# A nanobody against an Aspergillus IF5A protein

The nanobody covers a surface built mostly from strands, along with loops and a stretch of helix, where hydrophobic side chains lie among charged ones. This surface belongs to the translation elongation factor IF5A C-terminal domain-containing protein from Aspergillus.

Target: MSDNEQHSHQSEASKLRERGHMVIDGRPCAILKKSTLDYQLYFVARDLFTGKELEATLDQDASVEVPQVTRMEFPLSYIDNGFLHLIEPGGTEKDNVRLPDNEIGRQITEFNEAGTDVTVTVIAAMGEEAAISVKEAC

Starting nanobody: EVQLVESGGGLVQAGGSLRLSCVASGIYIFMGFRAWYRQPPGNERDWVATIPFDEEIEADSVKGRFTVSRDNAKNTLYLQMNSLEPEDTATYYCWDVFNQIWGQGTLVTVSS

Predicted complex (target, then binder):
Amino acid sequence: MSDNEQHSHQSEASKLRERGHMVIDGRPCAILKKSTLDYQLYFVARDLFTGKELEATLDQDASVEVPQVTRMEFPLSYIDNGFLHLIEPGGTEKDNVRLPDNEIGRQITEFNEAGTDVTVTVIAAMGEEAAISVKEAC
Amino acid sequence: EVQLVESGGGLVQAGGSLRLSCVASGIYIFMGFRAWYRQPPGNERDWVATIPFDEEIEADSVKGRFTVSRDNAKNTLYLQMNSLEPEDTATYYCWDVFNQIWGQGTLVTVSS
Repeated sequence: MSDNEQHSHQSEASKLRERGHMVIDGRPCAILKKSTLDYQLYFVARDLFTGKELEATLDQDASVEVPQVTRMEFPLSYIDNGFLHLIEPGGTEKDNVRLPDNEIGRQITEFNEAGTDVTVTVIAAMGEEAAISVKEAC
Repeated sequence: EVQLVESGGGLVQAGGSLRLSCVASGIYIFMGFRAWYRQPPGNERDWVATIPFDEEIEADSVKGRFTVSRDNAKNTLYLQMNSLEPEDTATYYCWDVFNQIWGQGTLVTVSS
């Protein structure tokens, strides 16, 4: 499946924390709010990749999947055919991350057209990846 | 270094309005995963609102009174707070979900 890591692990719902992560309906999510309602836990969360709001109501001792979420920075080499061509540690090209159709993608494009060297941050979870930030390289 | 900086807090009378700002510096961050939290005196931080891709999501206690918006060119998130009540008194924080960083907070005091 993934090239190197566990994609997720199980935890007890009561141990999840706001600003942590959880899987809801097969989607890796960031937890925005955790509250108690009638002896159950109520979570408001957001899909890390689609931005969709998801909710879950779980018993305190329910088993819940928690995604492995990673954040890595890569220098940008170039953009081609809607994909970022990033430089992995060791110099290998990473070409499987799409140029986002949002404000970050617009900023990456502006830097690239200007010839400005940039570093792109990629979030990855459960086999999906997305560029989430960009900054000028030193 | 990545920073979130909140501003716009202050003292306001009940029924009044304030507009808070959260600006990111040193990096361009996707704002769809930035959220407002608040910490009332003597209490824990609690979620207030997050701007969704299409639709604002807000806590029930502020529903209809607070509006989140953004200015992508300035990398700034806003919280427009209307019809303020004394129970809205708190330090308001901006949080970036992806980078898991907080701003320093801006104090809002609502007097009766």

All structures and binding effects here are predicted by computation, not measured. Numbering is sequential along each chain, with no antibody scheme. Target residues are always labelled as such; all others are the binder's. Each mutant is made from, and compared with, the best design so far.

## P52->D

Q: Is the P52->D mutant a stronger or weaker binder than the starting design?

A: Weaker, in the prediction. P52 in CDR2 only grazes target R46, and the mutant cannot be placed reliably. Aspartate might seem a good partner for arginine, but proline's rigidity may matter more to the loop. P52 stays.

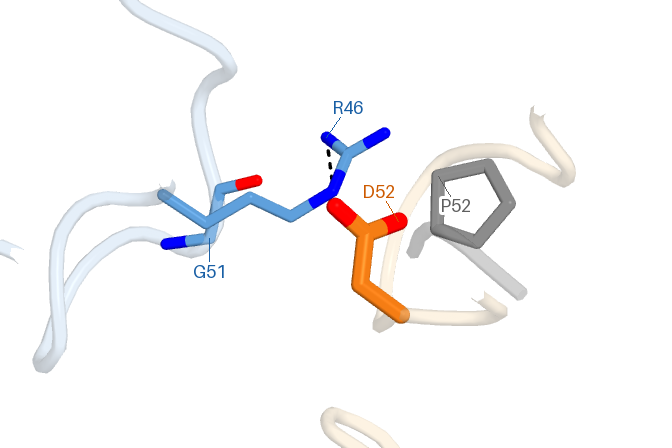
P52->D near target R46 and G51, with the old side chain gray, the new one orange and target residues blue. In every panel, a dashed line is a polar contact in that particular model; the text follows the consensus of the predictions, so the two can differ.

## V97->N

Q: What does V97->N do to affinity for the target?

A: It lowers predicted affinity. V97 in CDR3 lightly brushes target A30, L32 and R71, and no dependable binding arrangement emerges with asparagine. A polar amide may be unwelcome in this partly hydrophobic spot. V97 stays.

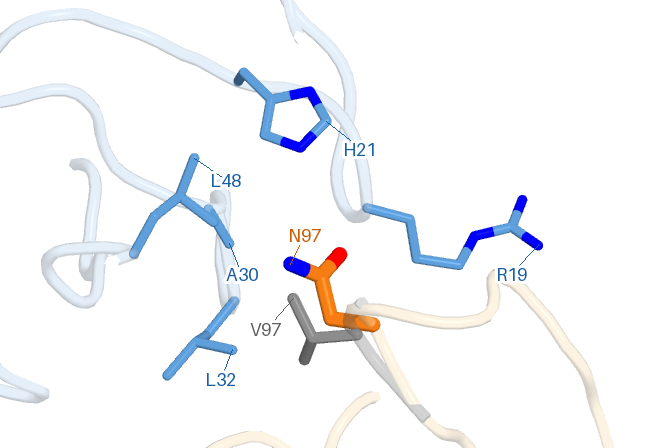
V97->N near target R19, H21, A30, L32 and L48.

## F33->L/I57->G/F98->R

Q: With F33->L/I57->G/F98->R, is binding tightened or loosened?

A: Greatly loosened, by the look of the model. F33 in CDR1 rests on target R46, D47, L48 and G51, while I57 in CDR2 has no lasting contact. F98 in CDR3 lies against target L48, I123 and I132, plausibly a poor home for a charge. The mutant's placement is uncertain, however, and no single mutation can be blamed. All are dropped.

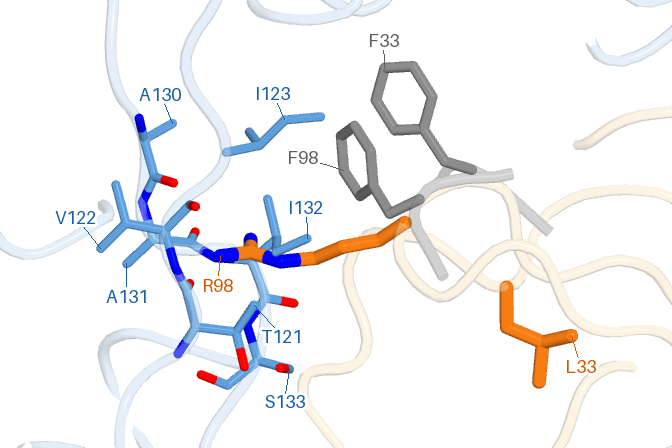
F98->R and F33->L laid onto the earlier design's pose, with target residues including T121, I123 and I132.

## F98->Q

Q: Is the F98->Q mutant a stronger or weaker binder than the best design so far?

A: Much stronger, as predicted. Glutamine gives up the ring's packing against target L48 and I123 and instead hydrogen-bonds to the backbone of target L48. It still touches target I132 and keeps its own backbone bond to target R71. Elsewhere, N99 gains contact with target I132, F33 shifts from target R46 and D47 to target F49 and T50, and F53 leaves target G51.

The likely lesson is that this hydrophobic-looking site holds a backbone group that benefits from a polar partner. This mutant becomes the best design so far.

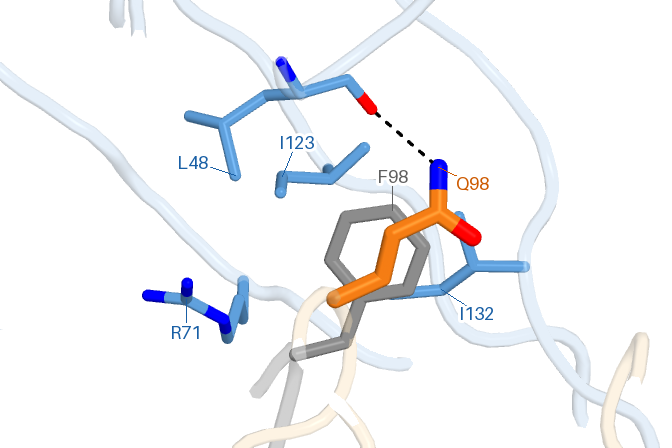
F98->Q among target L48, R71, I123 and I132.

## F30->Y/F33->L/Q98->F

Q: What does F30->Y/F33->L/Q98->F do to affinity?

A: It sharply lowers computed affinity. Y30 in CDR1 keeps target N102 and E103 and adds target I104 and I132. L33 holds target L48 and reaches target R46, but leaves target F49, T50 and G51. F98 loses the hydrogen bonds to target L48 and R71. Undoing the glutamine probably contributes, though the effects are entangled. None is kept.

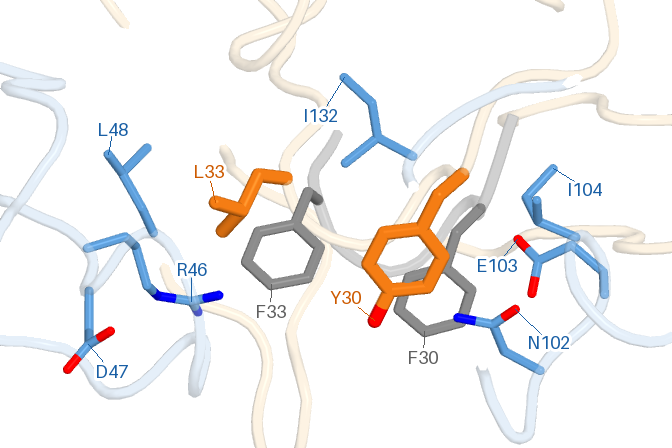
F30->Y and F33->L with target residues including R46, L48, E103, I104 and I132.

## I27->Y/P52->Y/N99->Y

Q: With I27->Y/P52->Y/N99->Y, is binding tightened or loosened?

A: Loosened a great deal, the prediction suggests. Beforehand, I27 in CDR1 leans on target S133 and K135, P52 skims target R46, and N99 in CDR3 touches target I132 and hydrogen-bonds to target S133. The tyrosines may crowd these sites, but there is no trustworthy mutant complex to confirm it. All are discarded.

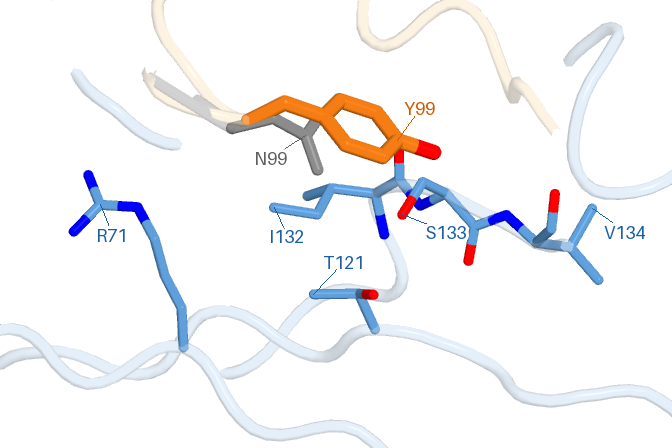
N99->Y laid onto the earlier design's pose, near target R71, T121, I132, S133 and V134.

## Y28->F

Q: Is the Y28->F mutant a stronger or weaker binder?

A: Neither; it is predicted to be about on par. Either ring at this CDR1 position lies against target Q107, F111 and V134, and the backbone-to-backbone hydrogen bond with target V134 survives. The hydroxyl appears dispensable, but with no clear gain, Y28 stays.

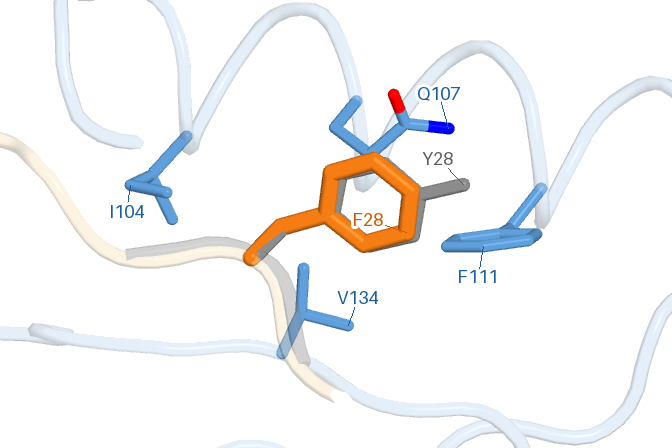
Y28->F beside target I104, Q107, F111 and V134.

## F33->K

Q: What does F33->K do to affinity?

A: It lowers predicted affinity steeply. F33 covers the target loop of L48, F49, T50 and G51, whereas the lysine mutant finds no convincing fit. A flexible, charged chain probably cannot replace that flat surface, especially near positive target R46. F33 stays.

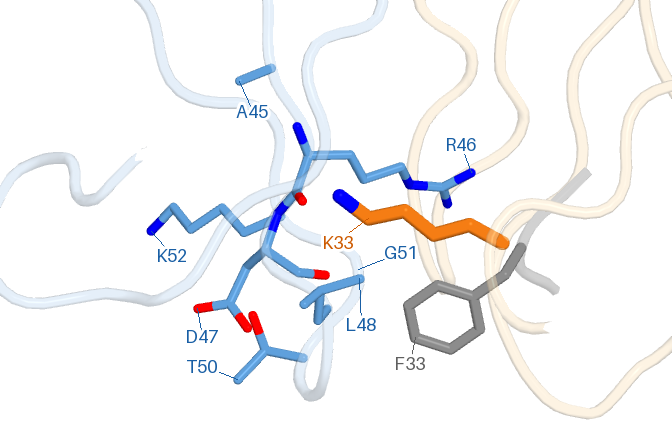
F33->K laid onto the earlier design's pose, with target residues including R46, L48, T50 and G51.

## F33->L

Q: With F33->L alone, is binding tightened or loosened?

A: Loosened, going by the model. Along the target loop from L48 to G51, leucine retains only target G51, and neighbouring binder residue G32 loses its backbone hydrogen bond to target R46. Being hydrophobic seems insufficient without the ring's size and shape. Leucine is not kept.

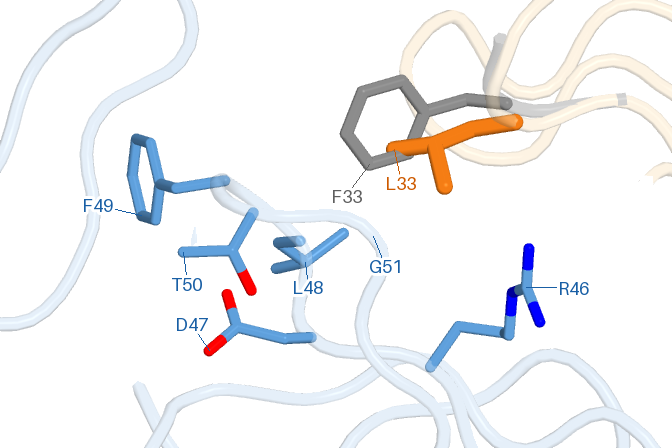
F33->L beside the target stretch from R46 to G51.

## Q98->Y

Q: Is the Q98->Y mutant a stronger or weaker binder?

A: Far weaker, as computed. Tyrosine keeps the hydrogen bonds to target L48 and R71 and adds packing against target L48 and I123, so its own contacts do not explain the loss. However, F33 slides back toward target R46 and D47, and N99 leaves target I132, much as with phenylalanine at 98. An aromatic ring here may seat the surrounding interface less well. Q98 stays.

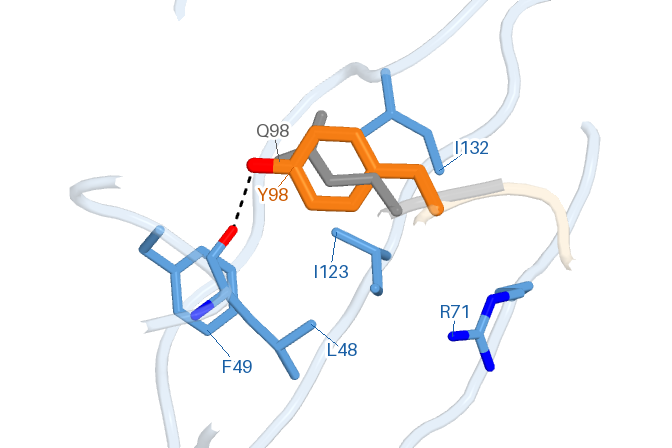
Q98->Y among target L48, F49, R71, I123 and I132.

## N99->W

Q: What does N99->W do to affinity?

A: It greatly lowers expected affinity. Tryptophan keeps target I132 and reaches target T121, but forfeits the hydrogen bond to target S133. In CDR1, I27 loses target S133 and M31 loses its backbone bond to target E103. The bulky ring may be pushing that loop out of place. It is not carried forward.

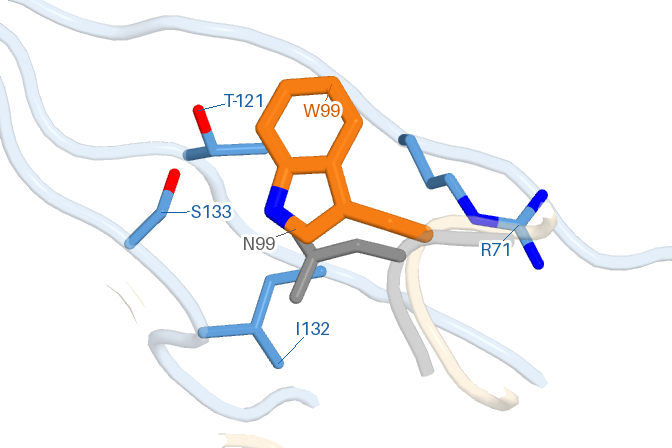
N99->W near target R71, T121, I132 and S133.

## R34->D

Q: With R34->D, is binding tightened or loosened?

A: Loosened, by the look of the prediction. Both side chains make only glancing contact with target R46, yet the mutant loses the contacts of F30 and M31 with target E103. The charge reversal may act indirectly by unsettling CDR1, where it sits. R34 stays.

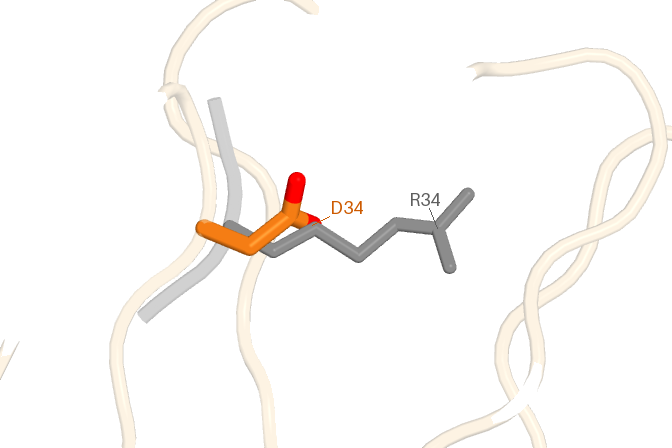
R34->D, with no target residue close enough to draw.

## Y28->L/F30->S/F33->L

Q: Is the Y28->L/F30->S/F33->L mutant a stronger or weaker binder?

A: Much weaker, in the model. L28 trades packing against target F111 and V134 for target I104. S30 gains a backbone bond with target I132 but leaves target N102 and E103, and L33 exchanges target F49 and T50 for target R46. The backbone bonds from M31 and G32 to the target also go. CDR1 seems to need its aromatic surface, though each ring's share is unclear. None is kept.

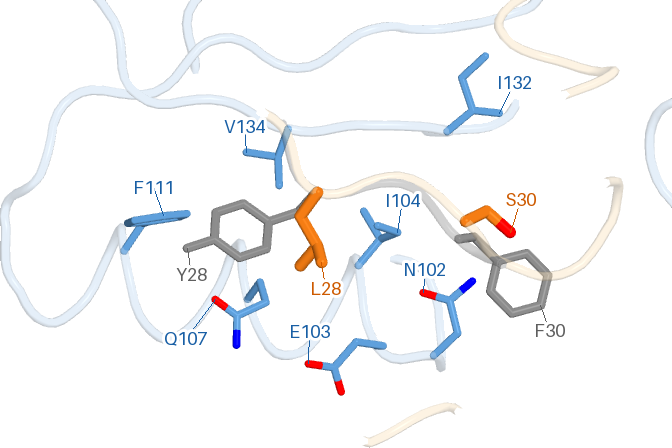
Y28->L and F30->S with target residues including N102, E103, Q107, F111 and V134.

## M31->A/E55->D/N99->L

Q: What does M31->A/E55->D/N99->L do to affinity?

A: It raises predicted affinity. A31 loses the backbone bond to target E103, and position 55 in CDR2 has no stable contact before or after. L99 stays against target I132 without asparagine's bond to target S133. Elsewhere, Q100 gains a hydrogen bond to target H21 and F53 regains target G51, while F33 loses packing with target T50, as does binder T50 with target R46.

Leucine may suit its hydrophobic neighbour, but no mutation can be credited alone. All three are carried forward in the new best design so far.

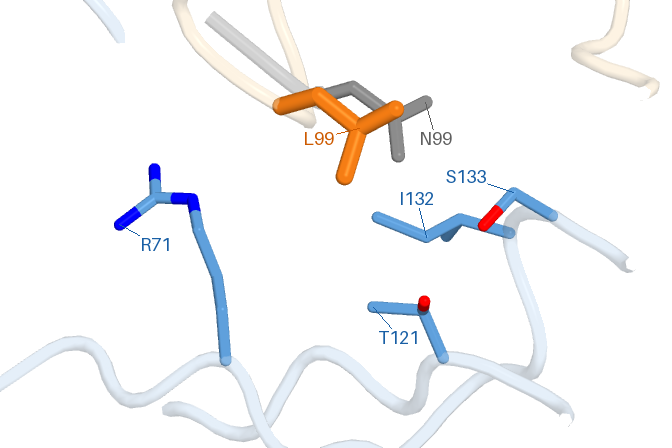
N99->L near target R71, T121, I132 and S133.

## F33->L alongside A31, D55 and L99

Q: With F33->L in this background, is binding tightened or loosened?

A: Loosened, as modelled. Leucine touches target R46 in place of target L48 and G51, and G32 again loses its backbone bond to target R46. The ring probably helps position the adjacent backbone. F33 stays.

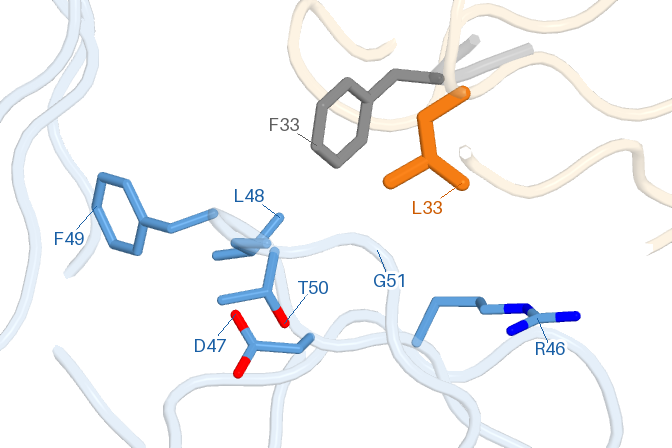
F33->L near target residues R46 through G51.

## L99->I

Q: Is the L99->I mutant a stronger or weaker binder?

A: Neither; its predicted binding is about the same. Isoleucine keeps target I132 and adds target T121 without evident benefit, suggesting that either branching pattern fits. L99 stays.

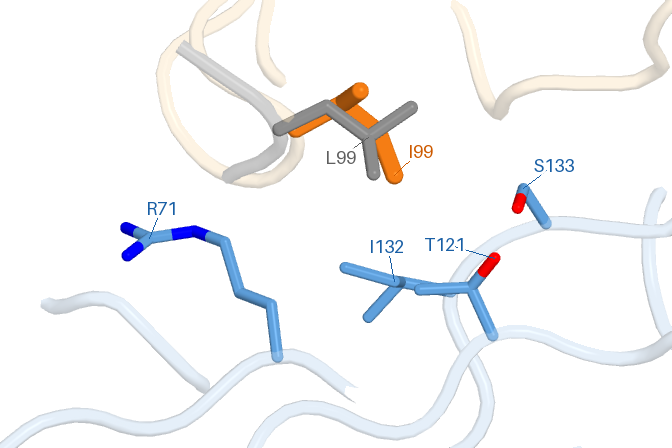
L99->I near target R71, T121, I132 and S133.

## The final design: M31->A/E55->D/F98->Q/N99->L

The best design overall has a confidently modelled interface and is predicted to bind far better than the start.

Final nanobody: EVQLVESGGGLVQAGGSLRLSCVASGIYIFAGFRAWYRQPPGNERDWVATIPFDDEIEADSVKGRFTVSRDNAKNTLYLQMNSLEPEDTATYYCWDVQLQIWGQGTLVTVSS

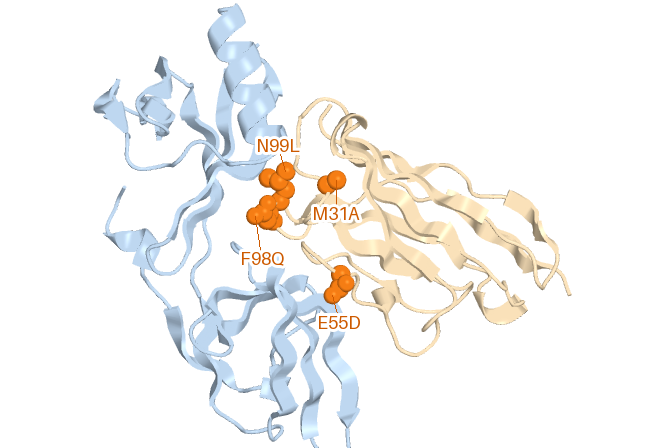
The whole final complex, with the target pale blue, the binder pale orange and side chains that differ from the start as orange spheres.

## What this target wants from a binder

In CDR1, the predictions favor aromatic rings: tyrosine or phenylalanine at 28 against the target helix, probably a ring at 30, and most clearly phenylalanine at 33 over target L48 and G51. In CDR3, they favor glutamine at 98, bonded to the backbone of target L48, and accept leucine or isoleucine at 99 against target I132, in the company of A31 and D55. Framework residues Y37, D46, W47 and W102, never varied here, extend the interface over target R19, L32 and K33.

The predictions disfavor aromatic rings at 98, bulky rings at 99, and leucine or lysine at 33. They also argue against aspartate at 34 or 52 and asparagine at 97, even though the original residues there hardly meet the target.